# Reading a nanobody interface on a bacterial CBS domain protein

## The target and its site

The target is a bacterial CBS domain-containing protein, possibly a single domain of a longer chain. CBS domains usually occur in pairs, and many bind adenosine-containing nucleotides. The binder is a nanobody, and both chains are numbered sequentially as shown.

Target sequence: MYSRVEDILKEKGNQIWSVSPDDTLLTTLLKLAEKNVGALLVMDGERIAGIVSERDIVREIALHRACVLDAPIKAFMTEDVITVNSQTTVDECMQLMTRAHIRHLPVVEGGKLVGIISIGDVVKKVIEGQASMIDDLEGYITGDKFGR

Starting binder sequence: EVQLVESGGGLVEAGGSLRLSCVASGLVSSIKTMAWFRQVPGQEREFVSHIFWSGGITYYADSVKGRFTISRDNAKNAMYLQMNELKPDDTAVYYCAAMKRYLLGPLRPSELDFWGQGTQVTVSS

Folding the sequences together gives this model.
Amino acid sequence: MYSRVEDILKEKGNQIWSVSPDDTLLTTLLKLAEKNVGALLVMDGERIAGIVSERDIVREIALHRACVLDAPIKAFMTEDVITVNSQTTVDECMQLMTRAHIRHLPVVEGGKLVGIISIGDVVKKVIEGQASMIDDLEGYITGDKFGR
Amino acid sequence: EVQLVESGGGLVEAGGSLRLSCVASGLVSSIKTMAWFRQVPGQEREFVSHIFWSGGITYYADSVKGRFTISRDNAKNAMYLQMNELKPDDTAVYYCAAMKRYLLGPLRPSELDFWGQGTQVTVSS
């Protein structure tokens, strides 16, 4: 039952898409669309400077009632990025995402970025675990695994 | 720069309790996560627990879950570890540590930016 972040990365892969803090909103929007992802990491060299999501961009534009395509993405990013490691459990990720109202978690191992997971990835893994547990319980009840 | 000073260690009988304190000073605004590690001579530092500076989200190693409680006091720049139901296996030097990032999960010593000098906890049988 204790699926971990590493289990998600094994299925999803370690694909990471990013921009730099001085990349424009336009560059960022194009990359979100091209890569078909809901968020990008903002990397300053190897350091995680922030994370920016489609939702954050929409909220910021609505707040300021302006869409300045040349604005640097650091003006839109969330700076205090919460991360997890490969040993964090899927349940812990789901609780964190819910409590902190976040949809993406970068995965860091030994100080290095090794992946990113989304709330969709986490939910999928939880559902898979619940389905497996239901299947085991049905086997126990029907006698398939009972008495062997 | 950040300085961390632990206190509260000592000798206690098995089943007893101790409360460790760690006070941070210096550039404390840079701290995002604070943690406790412990070390038995000849072994690597073992992760015990951590707490986020903002929001108070906590994480515990399996070996201490349910027995230890981590907490913090933002006004005093202090972190605490309440250790209950102590076992001889809990005997170690306990280190306060901190880092400039939020990371949820079991931490490795290489991920921490700042360390205290340690405080000895000895649990007699």
């Amino acid at each position: 039952m204790y699926s971990r972040v590493e289990d998600i990365l094994k299925e999803k892969g370690n694909q990471i898409w990013s921009v730099s803090p001085d990349d424009t909103l336009l560059t960022t929007l194009l990359k979100l669309a091209e890569k078909n992802v809901g968020a990008l990491l903002v990397m300053d060299g190897e350091r995680i400077a922030g994370i920016v999501s489609e939702r954050d961009i929409v909220r910021e534009i609505a707040l300021h009632r302006a869409c300045v395509l040349d604005a640097p993405i650091k003006a839109f990013m969330t700076e205090d990025v919460i991360t997890v490691n490969s040993q964090t459990t899927v349940d812990e990720c789901m609780q964190l995402m819910t409590r902190a109202h976040i949809r993406h978690l970068p995965v860091v191992e030994g100080g290095k970025l090794v992946g990113i997971i989304s709330i969709g990835d986490v939910v999928k893994k939880v559902i898979e675990g619940q389905a497996s547990m239901i299947d085991d319980l049905e086997g126990y009840i029907t006698g398939d695994k009972f008495g062997r | 720069e950040v300085q961390l000073v632990e206190s509260g260690g000592g000798l206690v009988e098995a089943g007893g309790s101790l409360r460790l304190s760690c006070v941070a000073s210096g550039l404390v605004s840079s701290i995002k996560t604070m943690a406790w590690f412990r070390q038995v001579p000849g072994q690597e530092r073992e992760f015990v627990s951590h707490i986020f500076w903002s929001g108070g989200i906590t994480y515990y190693a399996d070996s201490v879950k349910g027995r230890f409680t981590i907490s913090r006091d933002n006004a005093k720049n202090a972190m605490y570890l309440q250790m209950n139901e102590l076992k001889p296996d809990d005997t170690a030097v306990y280190y306060c540590a901190a880092m400039k990032r939020y990371l949820l999960g079991p931490l490795r010593p290489s991920e921490l930016d700042f360390w205290g000098q340690g405080t000895q906890v000895t649990v007699s049988s």

Every structure and outcome below is a computer model's opinion of the interface, not a laboratory measurement.

The site on the target joins a loop, D80 to T88, to a helix carrying E92, L96, R99 and A100. The loop offers an acid at D80 and greasy side chains at I82 and V84. The helix adds greasy L96, acidic E92 and basic R99.

In the starting model, the binder's CDR3 lay along this loop. Y102 and L104 both paired backbone to backbone with target T83, while L103 sat against T83, V84 and N85. From CDR2, F52 covered I82, I57 leaned on R99 and Y59 met E92. In CDR1, K32 formed a salt bridge with D80. Each variant below was built on the template, meaning the best design up to that point.

## CDR3 between the acidic loop and the helix

The first variant carried L104F. L104 lay in CDR3 against the target's T88, E92 and L96, with backbone hydrogen bonds to T83 and T88. The binder bearing L104F was predicted to outperform the starting design, and it became the template. F104 kept all of those contacts and added V84. A likely reason is that the larger aromatic side chain covers more of this greasy patch.

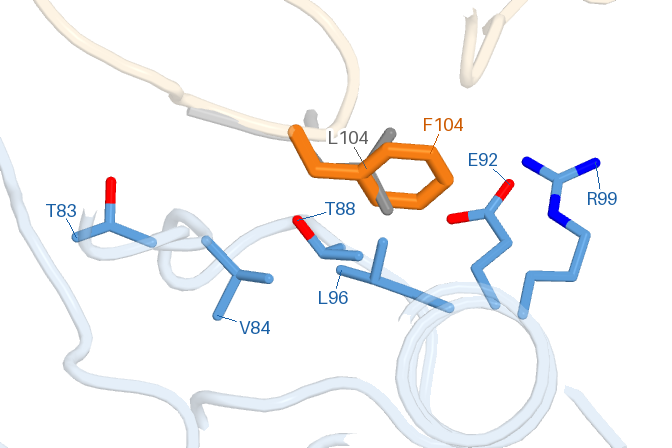
Close-up of L104F, with the old side chain in gray, the new one in orange and target residues including V84, T88, E92 and L96 in blue. Only one of the repeated predictions is pictured each time, with dashes for its possible hydrogen bonds; the text counts only contacts that most of the models share.

Next came Y102K. Y102 rested on the target's D80 and I82, and its backbone bonded to T83. Engineered into the template, Y102K was predicted to tighten binding, and it was carried forward. K102 kept the earlier contacts and formed a salt bridge with D80, a role K32 gave up. S54 also gained a hydrogen bond to D80. Placing a positive charge beside an acid probably helped.

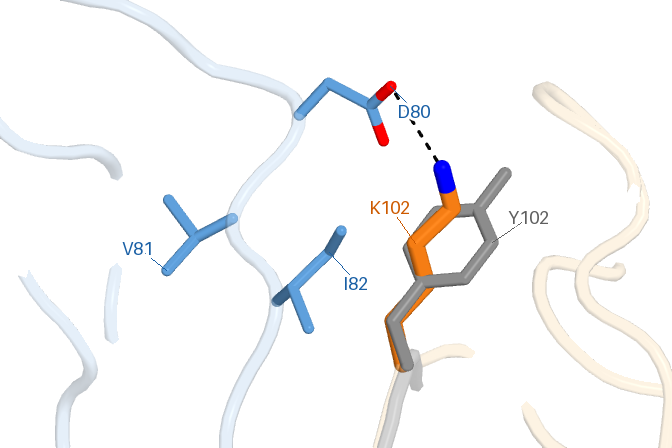
Close-up of Y102K beside target residues D80, V81 and I82.

## CDR2 and the tip of CDR3

The next variant combined S54N + G56D + K102T. In the template, S54 hydrogen-bonded to the target's D80, G56 came close to R99, and K102 held its salt bridge with D80. S54N + G56D + K102T against the template: much weaker, by prediction, so the template stood. N54 and D56 made no lasting contact. T102 kept I82 and the backbone bonds to T83 but lost D80. Threonine has no charge to offer that acid, which may explain part of the drop.

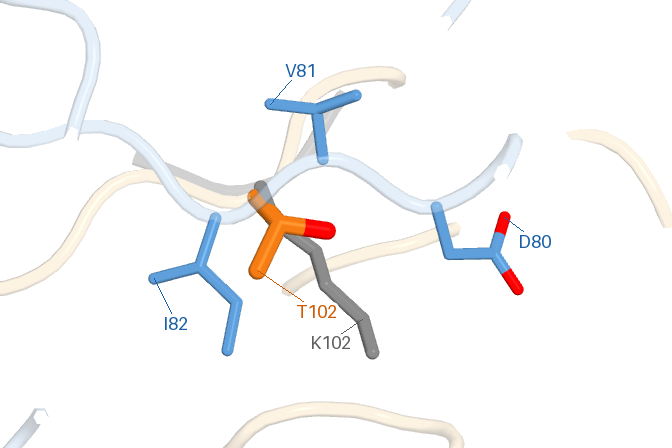
Close-up of K102T beside target residues D80, V81 and I82.

R101S + K102Y + L103D changed three neighbors in CDR3. R101 had no lasting contact, K102 gripped the target's D80, and L103 sat against T83 and V84. Predicted binding after these swaps was far weaker, and the template was kept. The model could not place the new side chains reliably, so there are no new contacts to read. One plausible factor is the loss of lysine's positive charge opposite D80.

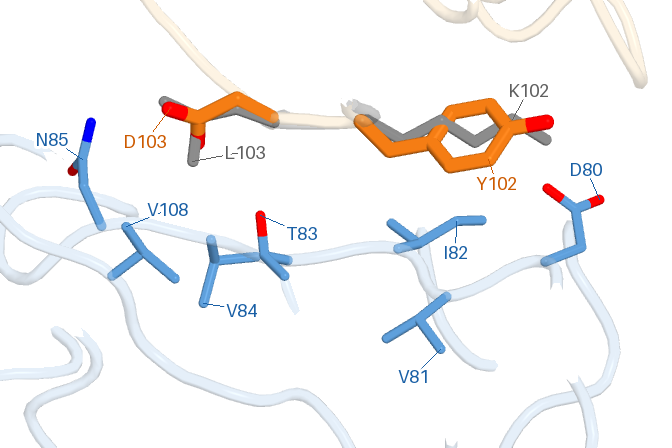
Close-up of K102Y and L103D, laid onto the earlier design's pose, near target residues D80, I82, T83 and V84.

R101K + L103I + F104Y followed. R101 was again without a lasting contact, L103 covered the target's T83 and V84, and F104 lay against V84 and L96. Note: this trio is expected to weaken the complex severely, so it was not carried forward. I103 kept V84 but lost T83. Y104 reached E92 and L96 and hydrogen-bonded to R99, but it left V84. The added hydrogen bond makes so large a drop hard to explain from contacts alone.

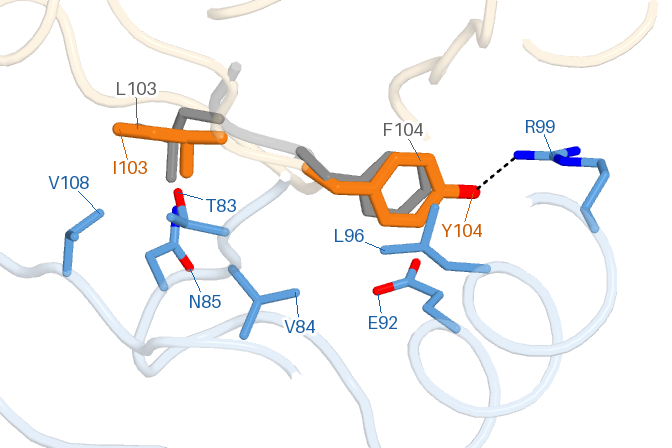
Close-up of L103I and F104Y near target residues T83, V84, E92, L96 and R99.

G56W + K102W + F104V brought two large aromatics and one smaller side chain. G56 had only grazed the target's R99, K102 paired with D80, and F104 covered V84 and L96. The binder bearing these swaps was predicted to underperform the template by a wide margin, and it was set aside. W56 spread over R99 and A100, while I57 lost both. W102 touched D80, V81 and I82 and hydrogen-bonded to D80, but V104 no longer reached V84. Tryptophan's lack of charge and valine's smaller size may both have cost binding.

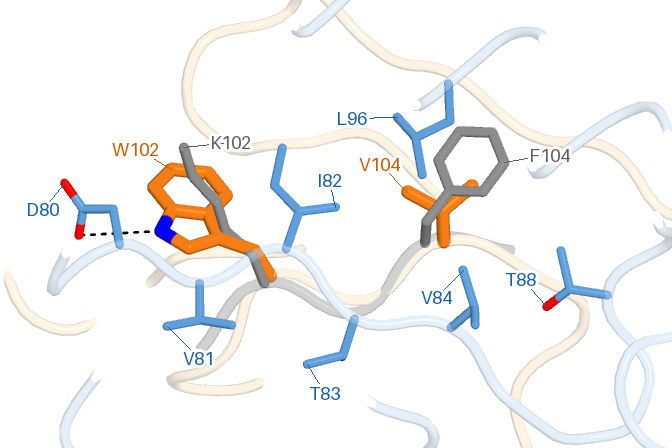
Close-up of K102W and F104V near target residues D80, I82, V84 and L96.

L103Y was tested alone. L103 rested on the target's T83 and V84. Engineered into the template, it was predicted to loosen binding greatly, and the template remained. Y103 had no dependable placement. With no other edit present, the loss belongs to this swap, perhaps because tyrosine is too bulky here.

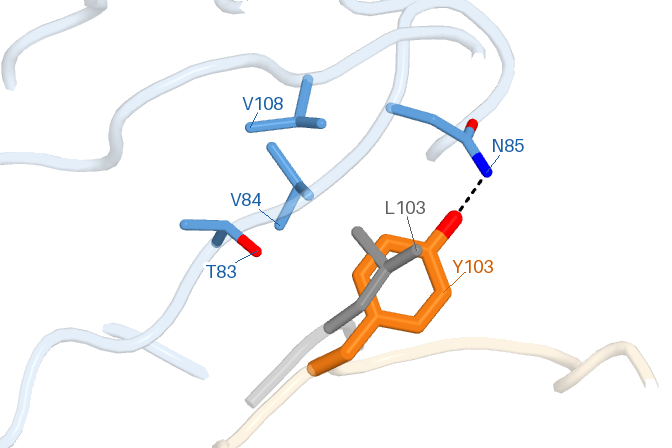
Close-up of L103Y near target residues T83, V84, N85 and V108.

## The rim: CDR1, CDR2 and the far end of CDR3

V28T + G55E + R108D touched three separate places. V28 in CDR1 and G55 in CDR2 had no lasting contact, while R108, late in CDR3, formed a salt bridge with the target's E109. V28T + G55E + R108D against the template: stronger, by prediction, and all three swaps were carried forward. T28 and D108 made no lasting contact, and E55 only brushed I82. Elsewhere, K32 regained its salt bridge with D80, and K102's side chain hydrogen-bonded to D80's backbone, while S54 and Y59 lost contacts. The swapped residues' own contacts do not explain the gain, and no single swap can claim it.

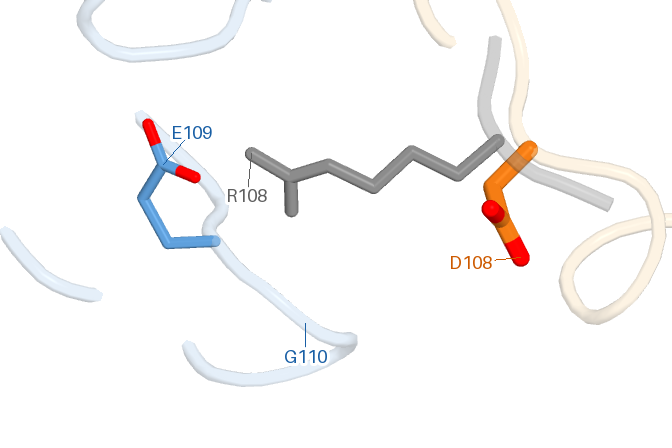
Close-up of R108D near target residues E109 and G110.

K32R + Y59R + K102N came next. K32 and K102 both engaged the target's D80, and Y59 skimmed E92. Predicted binding after the swaps was weaker, so the template stayed. R32 kept the salt bridge with D80, and R59 formed a new one with E92. N102 held I82 and T83 but lost D80. Asparagine is neutral, so losing lysine's charge may have outweighed the new salt bridge.

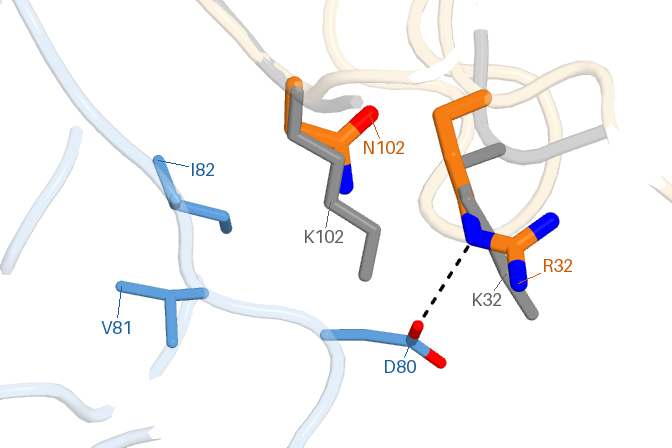
Close-up of K32R and K102N near target residues D80, V81 and I82.

## CDR2 over I82, with the CDR3 core

F52W + K102E + F104Y altered both loops. F52 covered the target's I82, K102 engaged D80 and I82, and F104 lay on T88, E92 and L96. Note: this combination is expected to weaken the complex greatly, and it was dropped. None of the new side chains had a trustworthy position. A negative E102 facing the negative D80 would be expected to repel it, though the other swaps may share the blame.

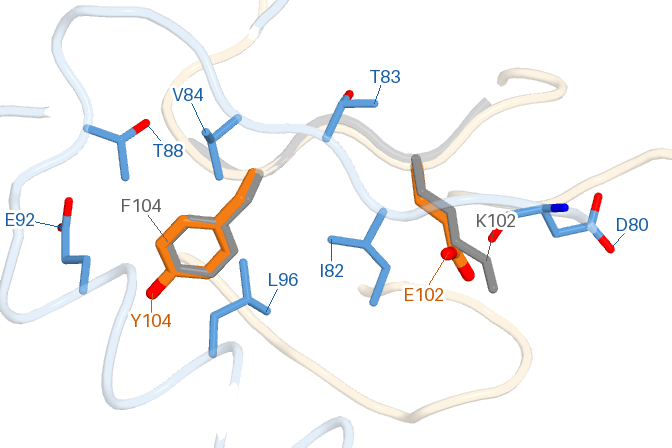
Close-up of K102E and F104Y, laid onto the earlier design's pose, near target residues D80, I82, T88, E92 and L96.

F52I + E55L + P106Q followed. F52 covered the target's I82, E55 brushed the same residue, and P106 came near N85. The binder bearing these swaps was predicted to underperform the template, which was retained. I52 made only slight contact with I82, and L55 grazed I82, R99 and A100. Q106 gained a backbone hydrogen bond to N85, and Y59 recovered E92. Isoleucine is smaller than phenylalanine and probably covered I82 less well.

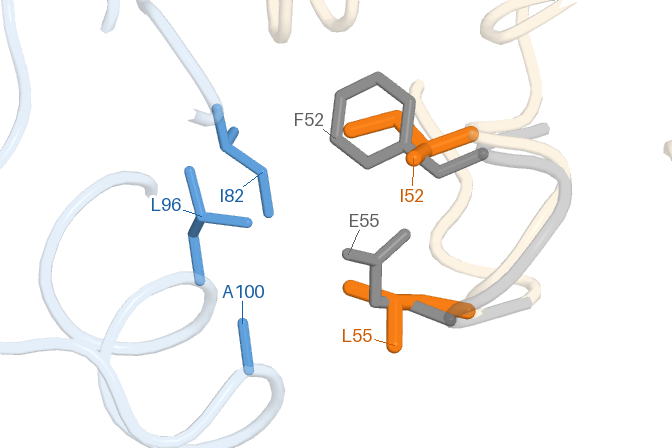
Close-up of F52I and E55L near target residues I82, L96 and A100.

E55D + L103P + F104N was next. E55 skimmed the target's I82, L103 rested on T83 and V84, and F104 lay on T88, E92 and L96. Engineered into the template, the trio was predicted to loosen binding sharply, and it was not kept. The model gave no reliable position for any of the three. Polar asparagine is a poor substitute for phenylalanine beside L96, which may have contributed.

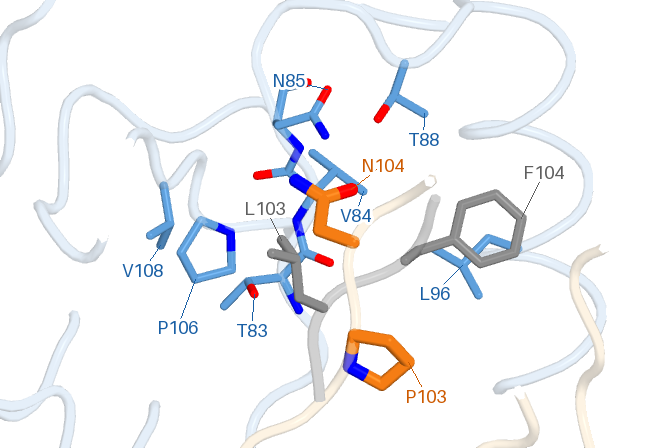
Close-up of L103P and F104N, laid onto the earlier design's pose, near target residues T83, V84, T88 and L96.

Y59V + L103R + F104L tested another trio. Y59 grazed the target's E92, L103 held T83 and V84, and F104 covered T88, E92 and L96. Y59V + L103R + F104L against the template: much weaker, by prediction, leaving the template in place. V59 touched nothing lastingly, and R103 kept both of its neighbors. L104 met V84 and L96 but lost T88 and E92. Leucine's smaller side chain probably covers less here, in keeping with the first variant.

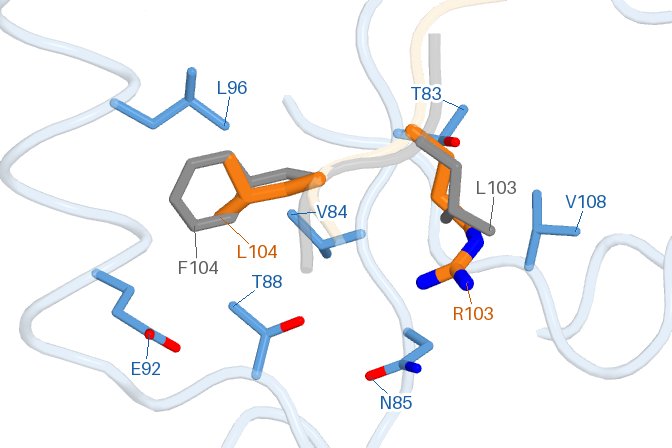
Close-up of L103R and F104L near target residues T83, V84, T88, E92 and L96.

## The CDR3 tip and its flanks

R101S + L103H + E111S changed the tip and both flanks. R101 and E111 had no lasting contacts, while L103 sat on the target's T83 and V84. Predicted binding after these swaps was stronger, and all three were carried forward. H103 hydrogen-bonded to T83 and covered T83, V84 and N85, while S101 and S111 stayed free of lasting contacts. K102 formed a salt bridge with D80 as K32 let go. Histidine can both hydrogen-bond and cover a surface, which may have helped, but the swaps were not separated.

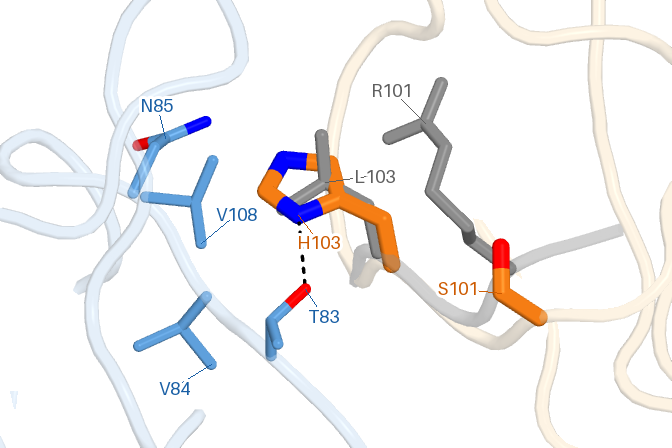
Close-up of R101S and L103H near target residues T83, V84, N85 and V108.

K102I + F104V + G105N came after that. K102 held the target's D80 and I82, F104 lay on T88, E92 and L96, and G105 just reached N85. Note: this trio is expected to weaken the complex badly, so the template was unchanged. No new side chain was placed dependably. Isoleucine cannot pair with D80's charge, a likely part of the loss.

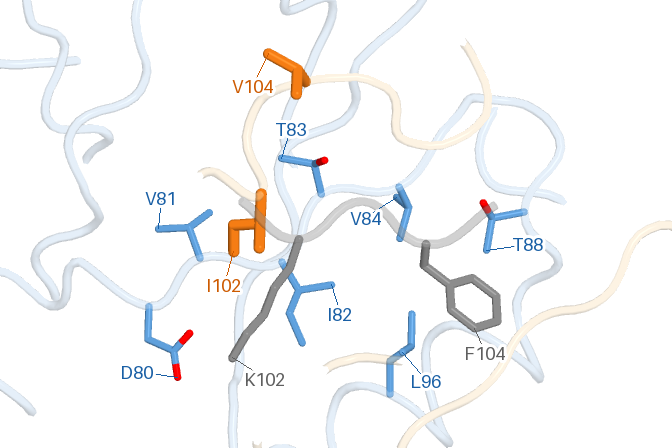
Close-up of K102I and F104V, laid onto the earlier design's pose, near target residues D80, I82, T83, V84 and L96.

## The whole complex

The best design was therefore the R101S + L103H + E111S variant, which also carried L104F, Y102K, V28T, G55E and R108D. It was predicted to bind far more strongly than the starting design, with a confidently modelled interface.

Final binder sequence: EVQLVESGGGLVEAGGSLRLSCVASGLTSSIKTMAWFRQVPGQEREFVSHIFWSEGITYYADSVKGRFTISRDNAKNAMYLQMNELKPDDTAVYYCAAMKSKHFGPLDPSSLDFWGQGTQVTVSS

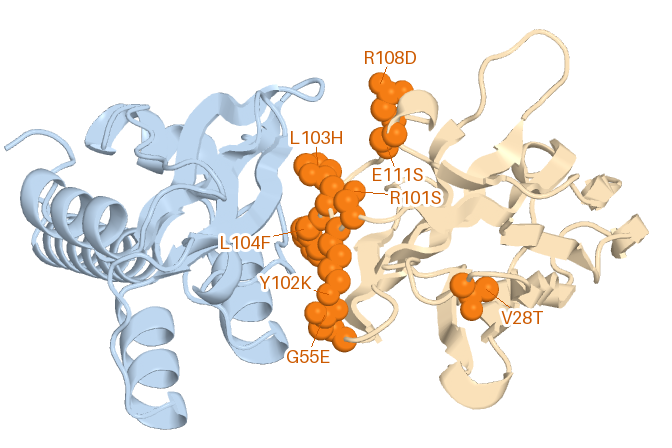
The whole final complex, with the target in pale blue, the binder in pale orange and the side chains that differ from the start as orange spheres.

## What this target wants from a binder

The predictions favor a CDR3 that pairs with T83 through its backbone while its side chains divide the work. Position 102 wants a positive charge for D80. Lysine helped when tested alone, and every variant that replaced it fell back, though always alongside other swaps. Position 104 wants phenylalanine against V84, T88, E92 and L96. It beat leucine alone, while variants with tyrosine, valine, asparagine or leucine there all lost in combination.

Position 103 is demanding. Tyrosine alone was costly, and histidine arrived in a winning trio. Isoleucine, aspartate, proline and arginine appeared only in losing ones.

In CDR2, F52 over I82 looks worth keeping, since variants with tryptophan or isoleucine there lost, again in combination. I57 adds cover on L96 and R99. E55 is less certain: it came in with a winning set and touches A100, yet its negative charge sits close to D80.

Above all, the predictions advise against giving up the positive charge at 102 or the phenylalanine at 104. They also warn against counting contacts: several weaker variants gained a hydrogen bond or a salt bridge and still lost ground.